Designing a minibinder against an MGMT family protein

An arginine stands on one of the helices of this MGMT family protein, offering a positively charged tip on a long, partly greasy stalk. Around it lie leucines, small residues and a short proline-containing loop. A 71-residue minibinder is modelled against this site, and each mutant is compared with the working design, the best one so far. All structures and binding effects here are computed, and none has been measured.

Target sequence: MVLAERMLEMVRSVPAGRVVSYGDIAAAAGSPSARLAGTVLSALADDSVPWHRVVKADGRFAAHLADTQTALLRAEGVWVEDGRVVPLTRFRHRFDG

Starting binder: SHLTKDEAEEIMYEILEEIVAPMEEELREARENGMSEEELEELEDAFDDYMVELFNEFMREIDAYFEEVNQ

Modelled complex:
């Protein structure tokens, strides 16, 4: 699937210690929908995809992922408080192009 | 003339985007009406679960159709 493959490839390109939003993934892959990007990641991402580097627009995590995502991001040096990257601007990765 | 598998998947994404729009509106309205953060997270989780279920169902139907046509 071309769209889904682009989304997964965009996530794979996010460096350790950086995060992007679902909206950033959607825009980079050519989709208008942040929620659809979340759907693709949930349905298709495997262990090789650093899904923990993808956050909501305000830096928060989905509630059911928050403990795991907090641990993984902190291990990469990302500042996390109460299931949220704080400040998001410090850690936000920008896709080129 | 005939629909390819890639074109069927593209139509699926268009349908899914049309389903997302009213969900996003419902979430926006719930937030404006003062729904608690915990309740909003539960609603978002329910929408996300539904979207994954629907995506997988579409993919199964597309895969089955094109496998049958090739038999």
């Amino acid at each position: 699937m071309v769209l889904a493959e682009r989304m997964l490839e965009m996530v794979r390109s996010v460096p350790a210690g950086r995060v992007v939003s679902y909206g950033d993934i959607a825009a980079a892959a050519g989709s208008p929908s942040a929620r659809l990007a979340g759907t693709v990641l949930s349905a298709l991402a495997d262990d090789s995809v650093p899904w923990h580097r993808v956050v909501k627009a305000d830096g928060r995590f989905a509630a059911h992922l928050a403990d795991t995502q907090t641990a993984l991001l902190r291990a990469e040096g990302v500042w996390v408080e109460d299931g949220r990257v704080v400040p998001l601007t410090r850690f936000r990765h920008r896709f080129d192009g | 003339s005939h629909l390819t598998k890639d074109e069927a998947e593209e139509i699926m994404y268009e349908i899914l985007e049309e389903i997302v729009a009213p969900m996003e509106e419902e979430l926006r309205e719930a937030r404006e009406n003062g729904m608690s953060e915990e309740e909003l997270e539960e609603l978002e989780d329910a929408f996300d679960d539904y979207m994954v279920e629907l995506f997988n169902e579409f993919m199964r139907e597309i895969d089955a159709y094109f496998e049958e046509v090739n038999q």

At the start, the binder's Glu24 on helix 1, with Glu44 and Asp48 on helix 2, forms salt bridges to that arginine, the target's Arg35. Nonpolar binder side chains cover the target's Leu36, Thr39, Ala43 and Leu44.

1. What does a shorter, branched side chain do at binder position 59? M59V replaces a helix 2 methionine that rests against the target's Met1. Result: predicted binding is essentially unchanged, and Met59 stays. Valine still reaches Met1, and the binder's Phe55 picks up the target's Val40. This contact with the end of the target chain seems undemanding.

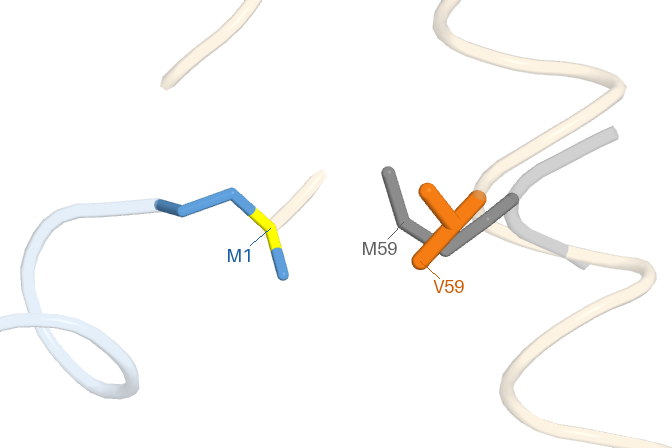
M59V beside target Met1, with the old side chain in gray, the new one in orange and target residues in blue. Here and below, any dashes link polar atoms that lie close in one sampled model; the text goes by what most predictions agree on, which may be fewer bonds.

2. How does an extra carbon at position 20 play out? V20I lengthens a helix 1 valine that touches the target's Arg35. Result: the edit is predicted to improve binding and joins the working design. Isoleucine keeps Arg35 and also reaches Leu36, probably filling nonpolar space that valine leaves open.

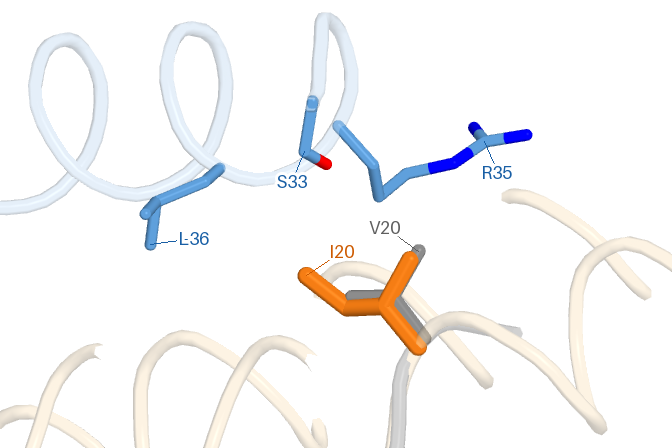
V20I with target Ser33, Arg35 and Leu36.

3. What about an aromatic ring in the same place? I20F replaces the isoleucine lying against the target's Arg35 and Leu36. Result: this mutant is expected to be a much weaker binder, so Ile20 remains. Phenylalanine touches the same residues, but the binder's Leu16 loses Leu36 and its Glu44 loses the salt bridge to Arg35. The ring may be too bulky to let its neighbours settle.

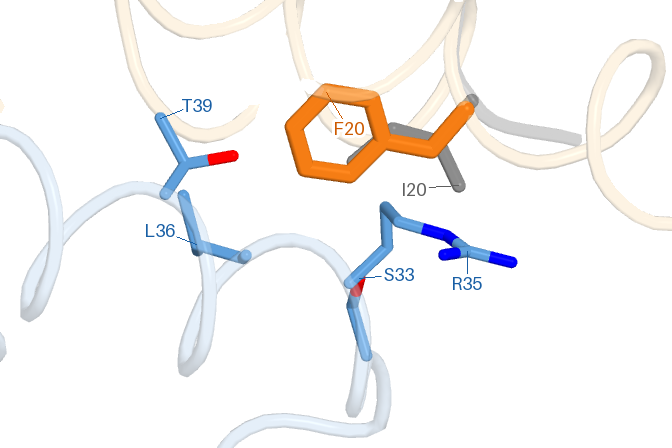
I20F with target Ser33, Arg35, Leu36 and Thr39.

4. How does lysine compare with asparagine at position 56? N56K changes a helix 2 residue that only grazes the target's Ala43. Result: the calculation favors the mutant, which becomes the working design. Lysine lies against Ala43, and the binder's Phe55 gains Val40. Since alanine has no charge to pair with, the benefit plausibly comes from lysine's long hydrocarbon stem.

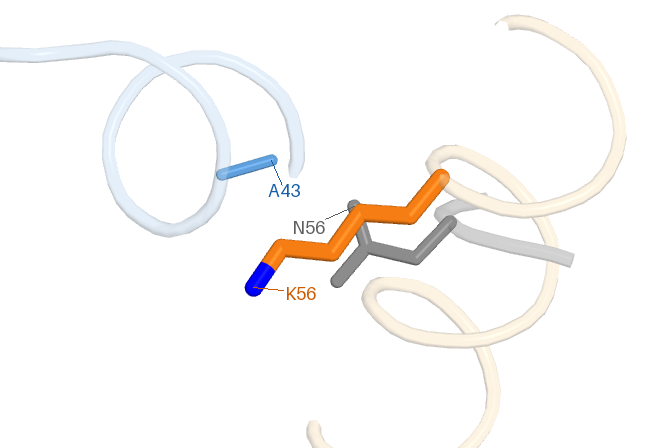
N56K with target Ala43.

5. Does length matter for the acid at position 17? E17D shortens a helix 1 glutamate that hydrogen bonds to the target's Ser31 and leans on Pro32 and Leu36. Result: the edit is predicted to impair binding and is dropped. Aspartate loses the hydrogen bond and only brushes Pro32, Ser33 and Leu36. In this design, it appears too short to sit well against the loop.

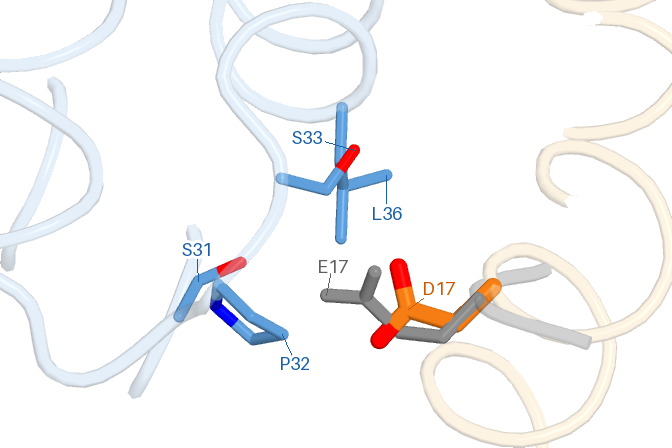
E17D with target Ser31, Pro32, Ser33 and Leu36.

6. What happens when the charge at position 44 is reversed? E44K replaces a helix 2 glutamate that forms a salt bridge with the target's Arg35. Result: the mutant is strongly disfavored by the calculation and is set aside. It cannot be placed reliably on the target, so its contacts are unknown. A likely cause is repulsion from Arg35 and the target's nearby Lys56.

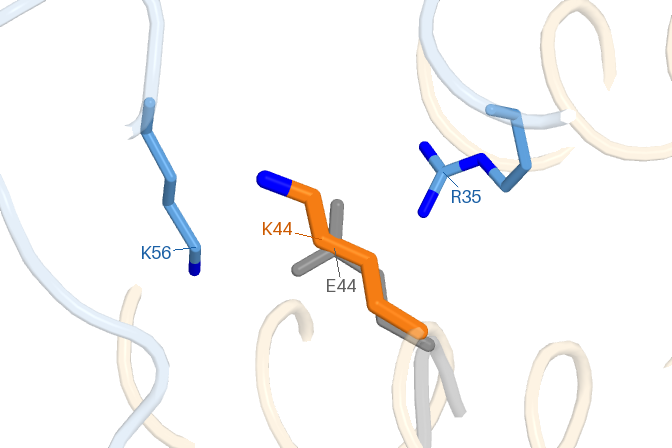
E44K, laid onto the earlier design's pose, with target Arg35 and Lys56.

7. What follows from removing the side chain at position 16? L16G takes away a helix 1 leucine that contacts the target's Leu36. Result: the mutant is predicted to bind worse, and Leu16 is kept. Glycine makes no lasting contact, and the surroundings shift: the binder's Tyr13 leaves Leu36, while its Val52 trades Thr39 for Ser42. Lost nonpolar cover and glycine's tendency to loosen helices could both contribute.

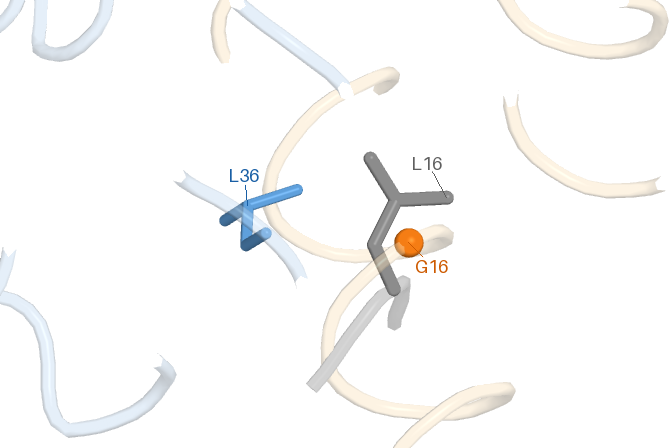
L16G with target Leu36.

8. How does a shorter acid behave at position 44? E44D trims a carbon from the glutamate paired with the target's Arg35. Result: binding is predicted to improve greatly, and Asp44 is carried forward. Aspartate keeps the salt bridge and adds a backbone hydrogen bond to Arg35. Farther away, the binder's Glu10 now touches Val2 and hydrogen bonds to the backbone of Leu3, while its Tyr13 gives up Leu36 and a hydrogen bond to Ala4. The shorter acid may seat Arg35 more closely and adjust the whole interface.

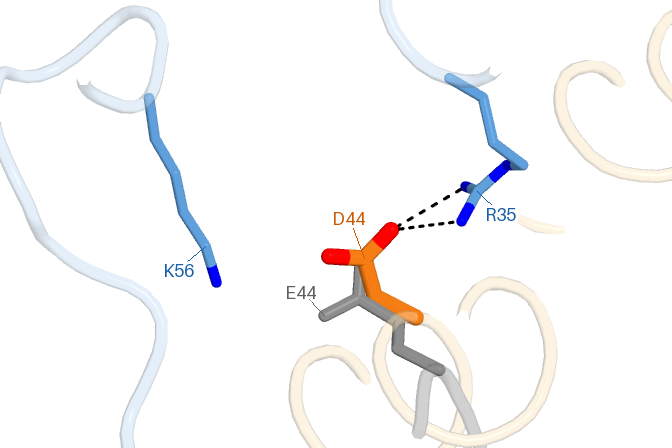
E44D with target Arg35 and Lys56.

9. What does a nonpolar residue do at position 17? E17L replaces the glutamate that contacts the target's Ser31, Pro32 and Leu36. Result: the calculation finds little difference, and Glu17 stays. Leucine cannot hydrogen bond to Ser31, but it keeps Pro32 and Leu36, and the binder's Tyr13 regains Leu36. Nonpolar contact may make up for the missing bond.

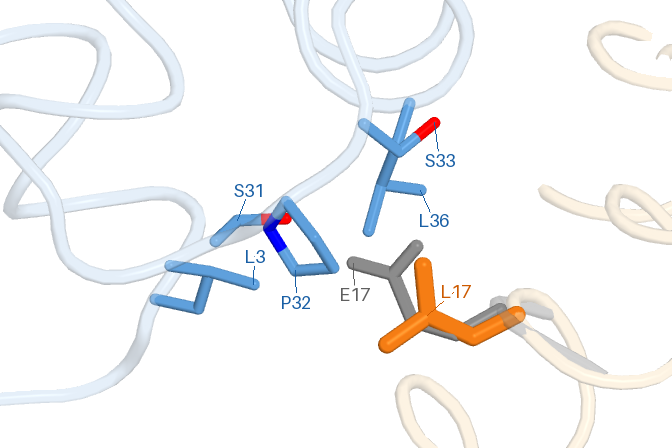
E17L with target Leu3, Ser31, Pro32, Ser33 and Leu36.

10. How does aspartate at 17 fare with Asp44 in place? E17D again shortens the glutamate that reaches the target's Ser31, Pro32 and Leu36. Result: this time predicted binding is about the same, and the working design stands. Aspartate holds only Pro32, while the binder's Tyr13 returns to Leu36. The contrast with mutant 5 suggests that the cost of an edit depends on the rest of the interface.

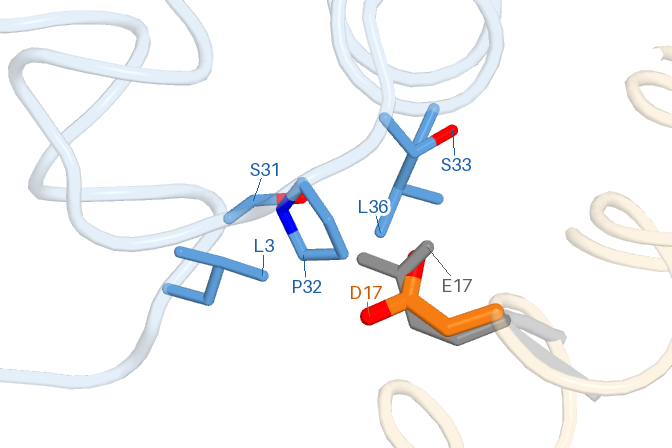
E17D in the Asp44 design, with target Leu3, Ser31, Pro32, Ser33 and Leu36.

11. Does the charge at position 17 matter? E17Q puts a neutral amide in place of the acid that bonds to the target's Ser31 and touches Pro32 and Leu36. Result: the mutant is expected to bind about equally well and is not adopted. Glutamine keeps Ser31 and Leu36, though not Pro32. A negative charge seems dispensable here.

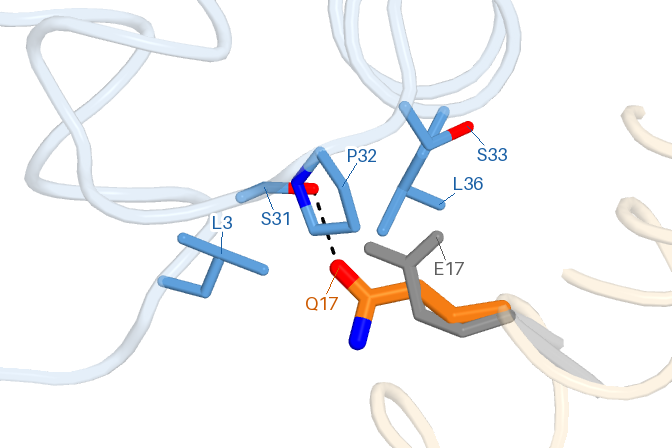
E17Q with target Leu3, Ser31, Pro32, Ser33 and Leu36.

12. What does histidine do at position 9? E9H replaces a helix 1 glutamate in only faint contact with the target's Val2. Result: predicted binding hardly moves, so Glu9 remains. Histidine rests on Met1 and hydrogen bonds to its backbone, but the binder's Asp6 and Glu10 lose Val2, and Glu10 also loses its bond to Leu3. The gains and losses apparently cancel.

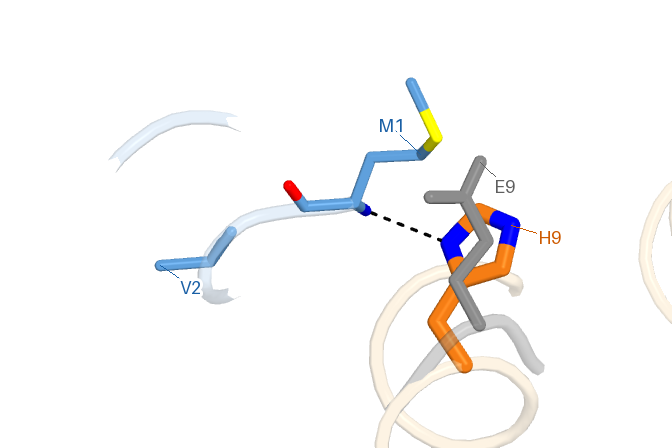
E9H with target Met1 and Val2.

13. How does a large aromatic compare with the acid at position 48? D48W replaces a helix 2 aspartate that forms a salt bridge with the target's Arg35. Result: the calculation disfavors the edit, and Asp48 is retained. Tryptophan reaches the target's Tyr22, Gly38, Ala62 and His64 and hydrogen bonds to Ser42. That broad new surface probably fails to repay the lost salt bridge and the contacts that helix 1 loses at Val2 and Leu3.

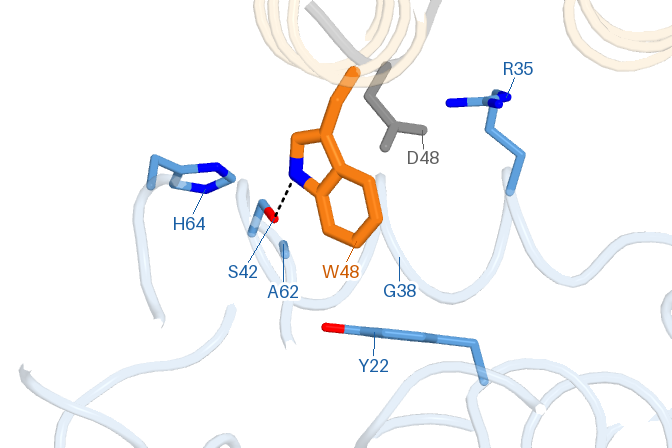
D48W with target Tyr22, Arg35, Gly38, Ser42, Ala62 and His64.

14. What about a polar side chain at position 20? I20Q replaces the isoleucine now nestled among the target's Ser33, Arg35 and Leu36. Result: this mutant is expected to be a weaker binder, leaving Ile20 in place. Glutamine hydrogen bonds to Ser33 but lets go of Arg35 and Leu36. With valine and phenylalanine also behind isoleucine, the spot seems to prefer a medium-sized nonpolar group.

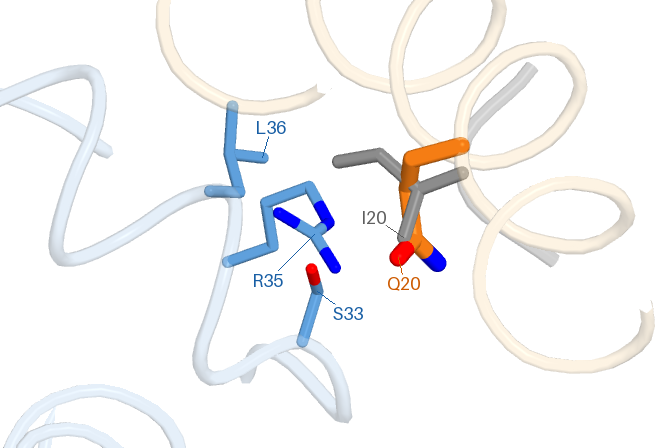
I20Q with target Ser33, Arg35 and Leu36.

15. How is a positive charge received at position 17? E17K reverses the charge of the glutamate beside the target's Ser31, Pro32 and Leu36. Result: the mutant is predicted to bind worse and is discarded. Lysine only skims Ser31 and Leu36, and the binder's Glu10 loses its bond to Leu3. Because leucine and glutamine are tolerated, the trouble is more likely the added positive charge than the missing acid.

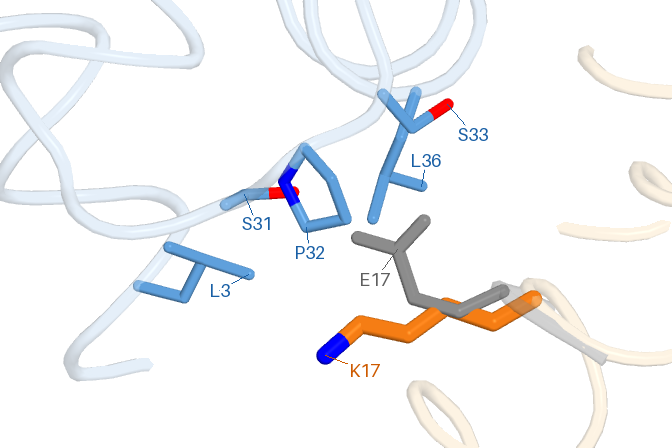
E17K with target Leu3, Ser31, Pro32, Ser33 and Leu36.

16. How does leucine compare with methionine at position 51? M51L changes a helix 2 residue lying across the target's Arg35 and Thr39. Result: the edit is predicted to impair binding, so Met51 stays. Leucine touches the same residues, and the local contacts offer no explanation. Its branched shape may nudge the binder, since Asp6 and Glu10 lose their hold on the target's Val2 and Leu3.

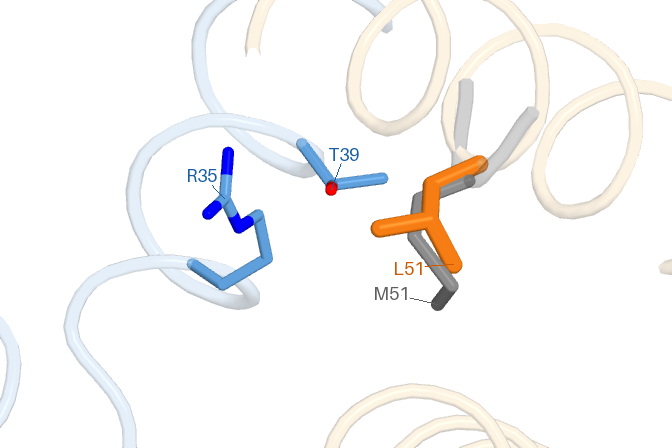
M51L with target Arg35 and Thr39.

The best design overall is mutant 8, carrying V20I/E44D/N56K. It is predicted to bind far better than the starting design, and its interface is modelled with confidence.

Final binder: SHLTKDEAEEIMYEILEEIIAPMEEELREARENGMSEEELEELDDAFDDYMVELFKEFMREIDAYFEEVNQ

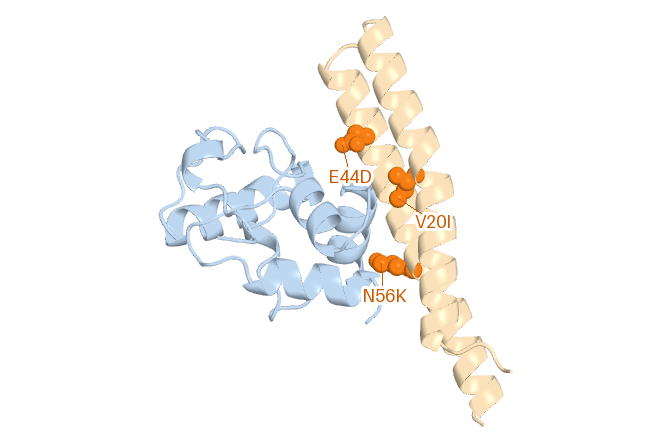
The whole final complex, with the target in pale blue, the binder in pale orange and the side chains from V20I/E44D/N56K as orange spheres.

So what does this target want? The predictions favor surrounding its Arg35 with acids at binder positions 24, 44 and 48, with aspartate preferred at 44. They also favor nonpolar cover for Arg35 and its neighbours: Ile20 against Arg35 and Leu36, Leu16 on Leu36, and Met51 across Arg35 and Thr39. The long side chain of the binder's Lys56 suits the target's Ala43. The binder's Glu24, Tyr13, Phe47, Val52 and Phe55 all contribute contacts, but are never varied here.

Binder positions 9 and 59 accept the substitutions tried, and position 17 accepts leucine or glutamine, with aspartate depending on context. The calculations argue against lysine at 17 and especially at 44, phenylalanine or glutamine at 20, glycine at 16, leucine at 51, and trading the acid at 48 for tryptophan.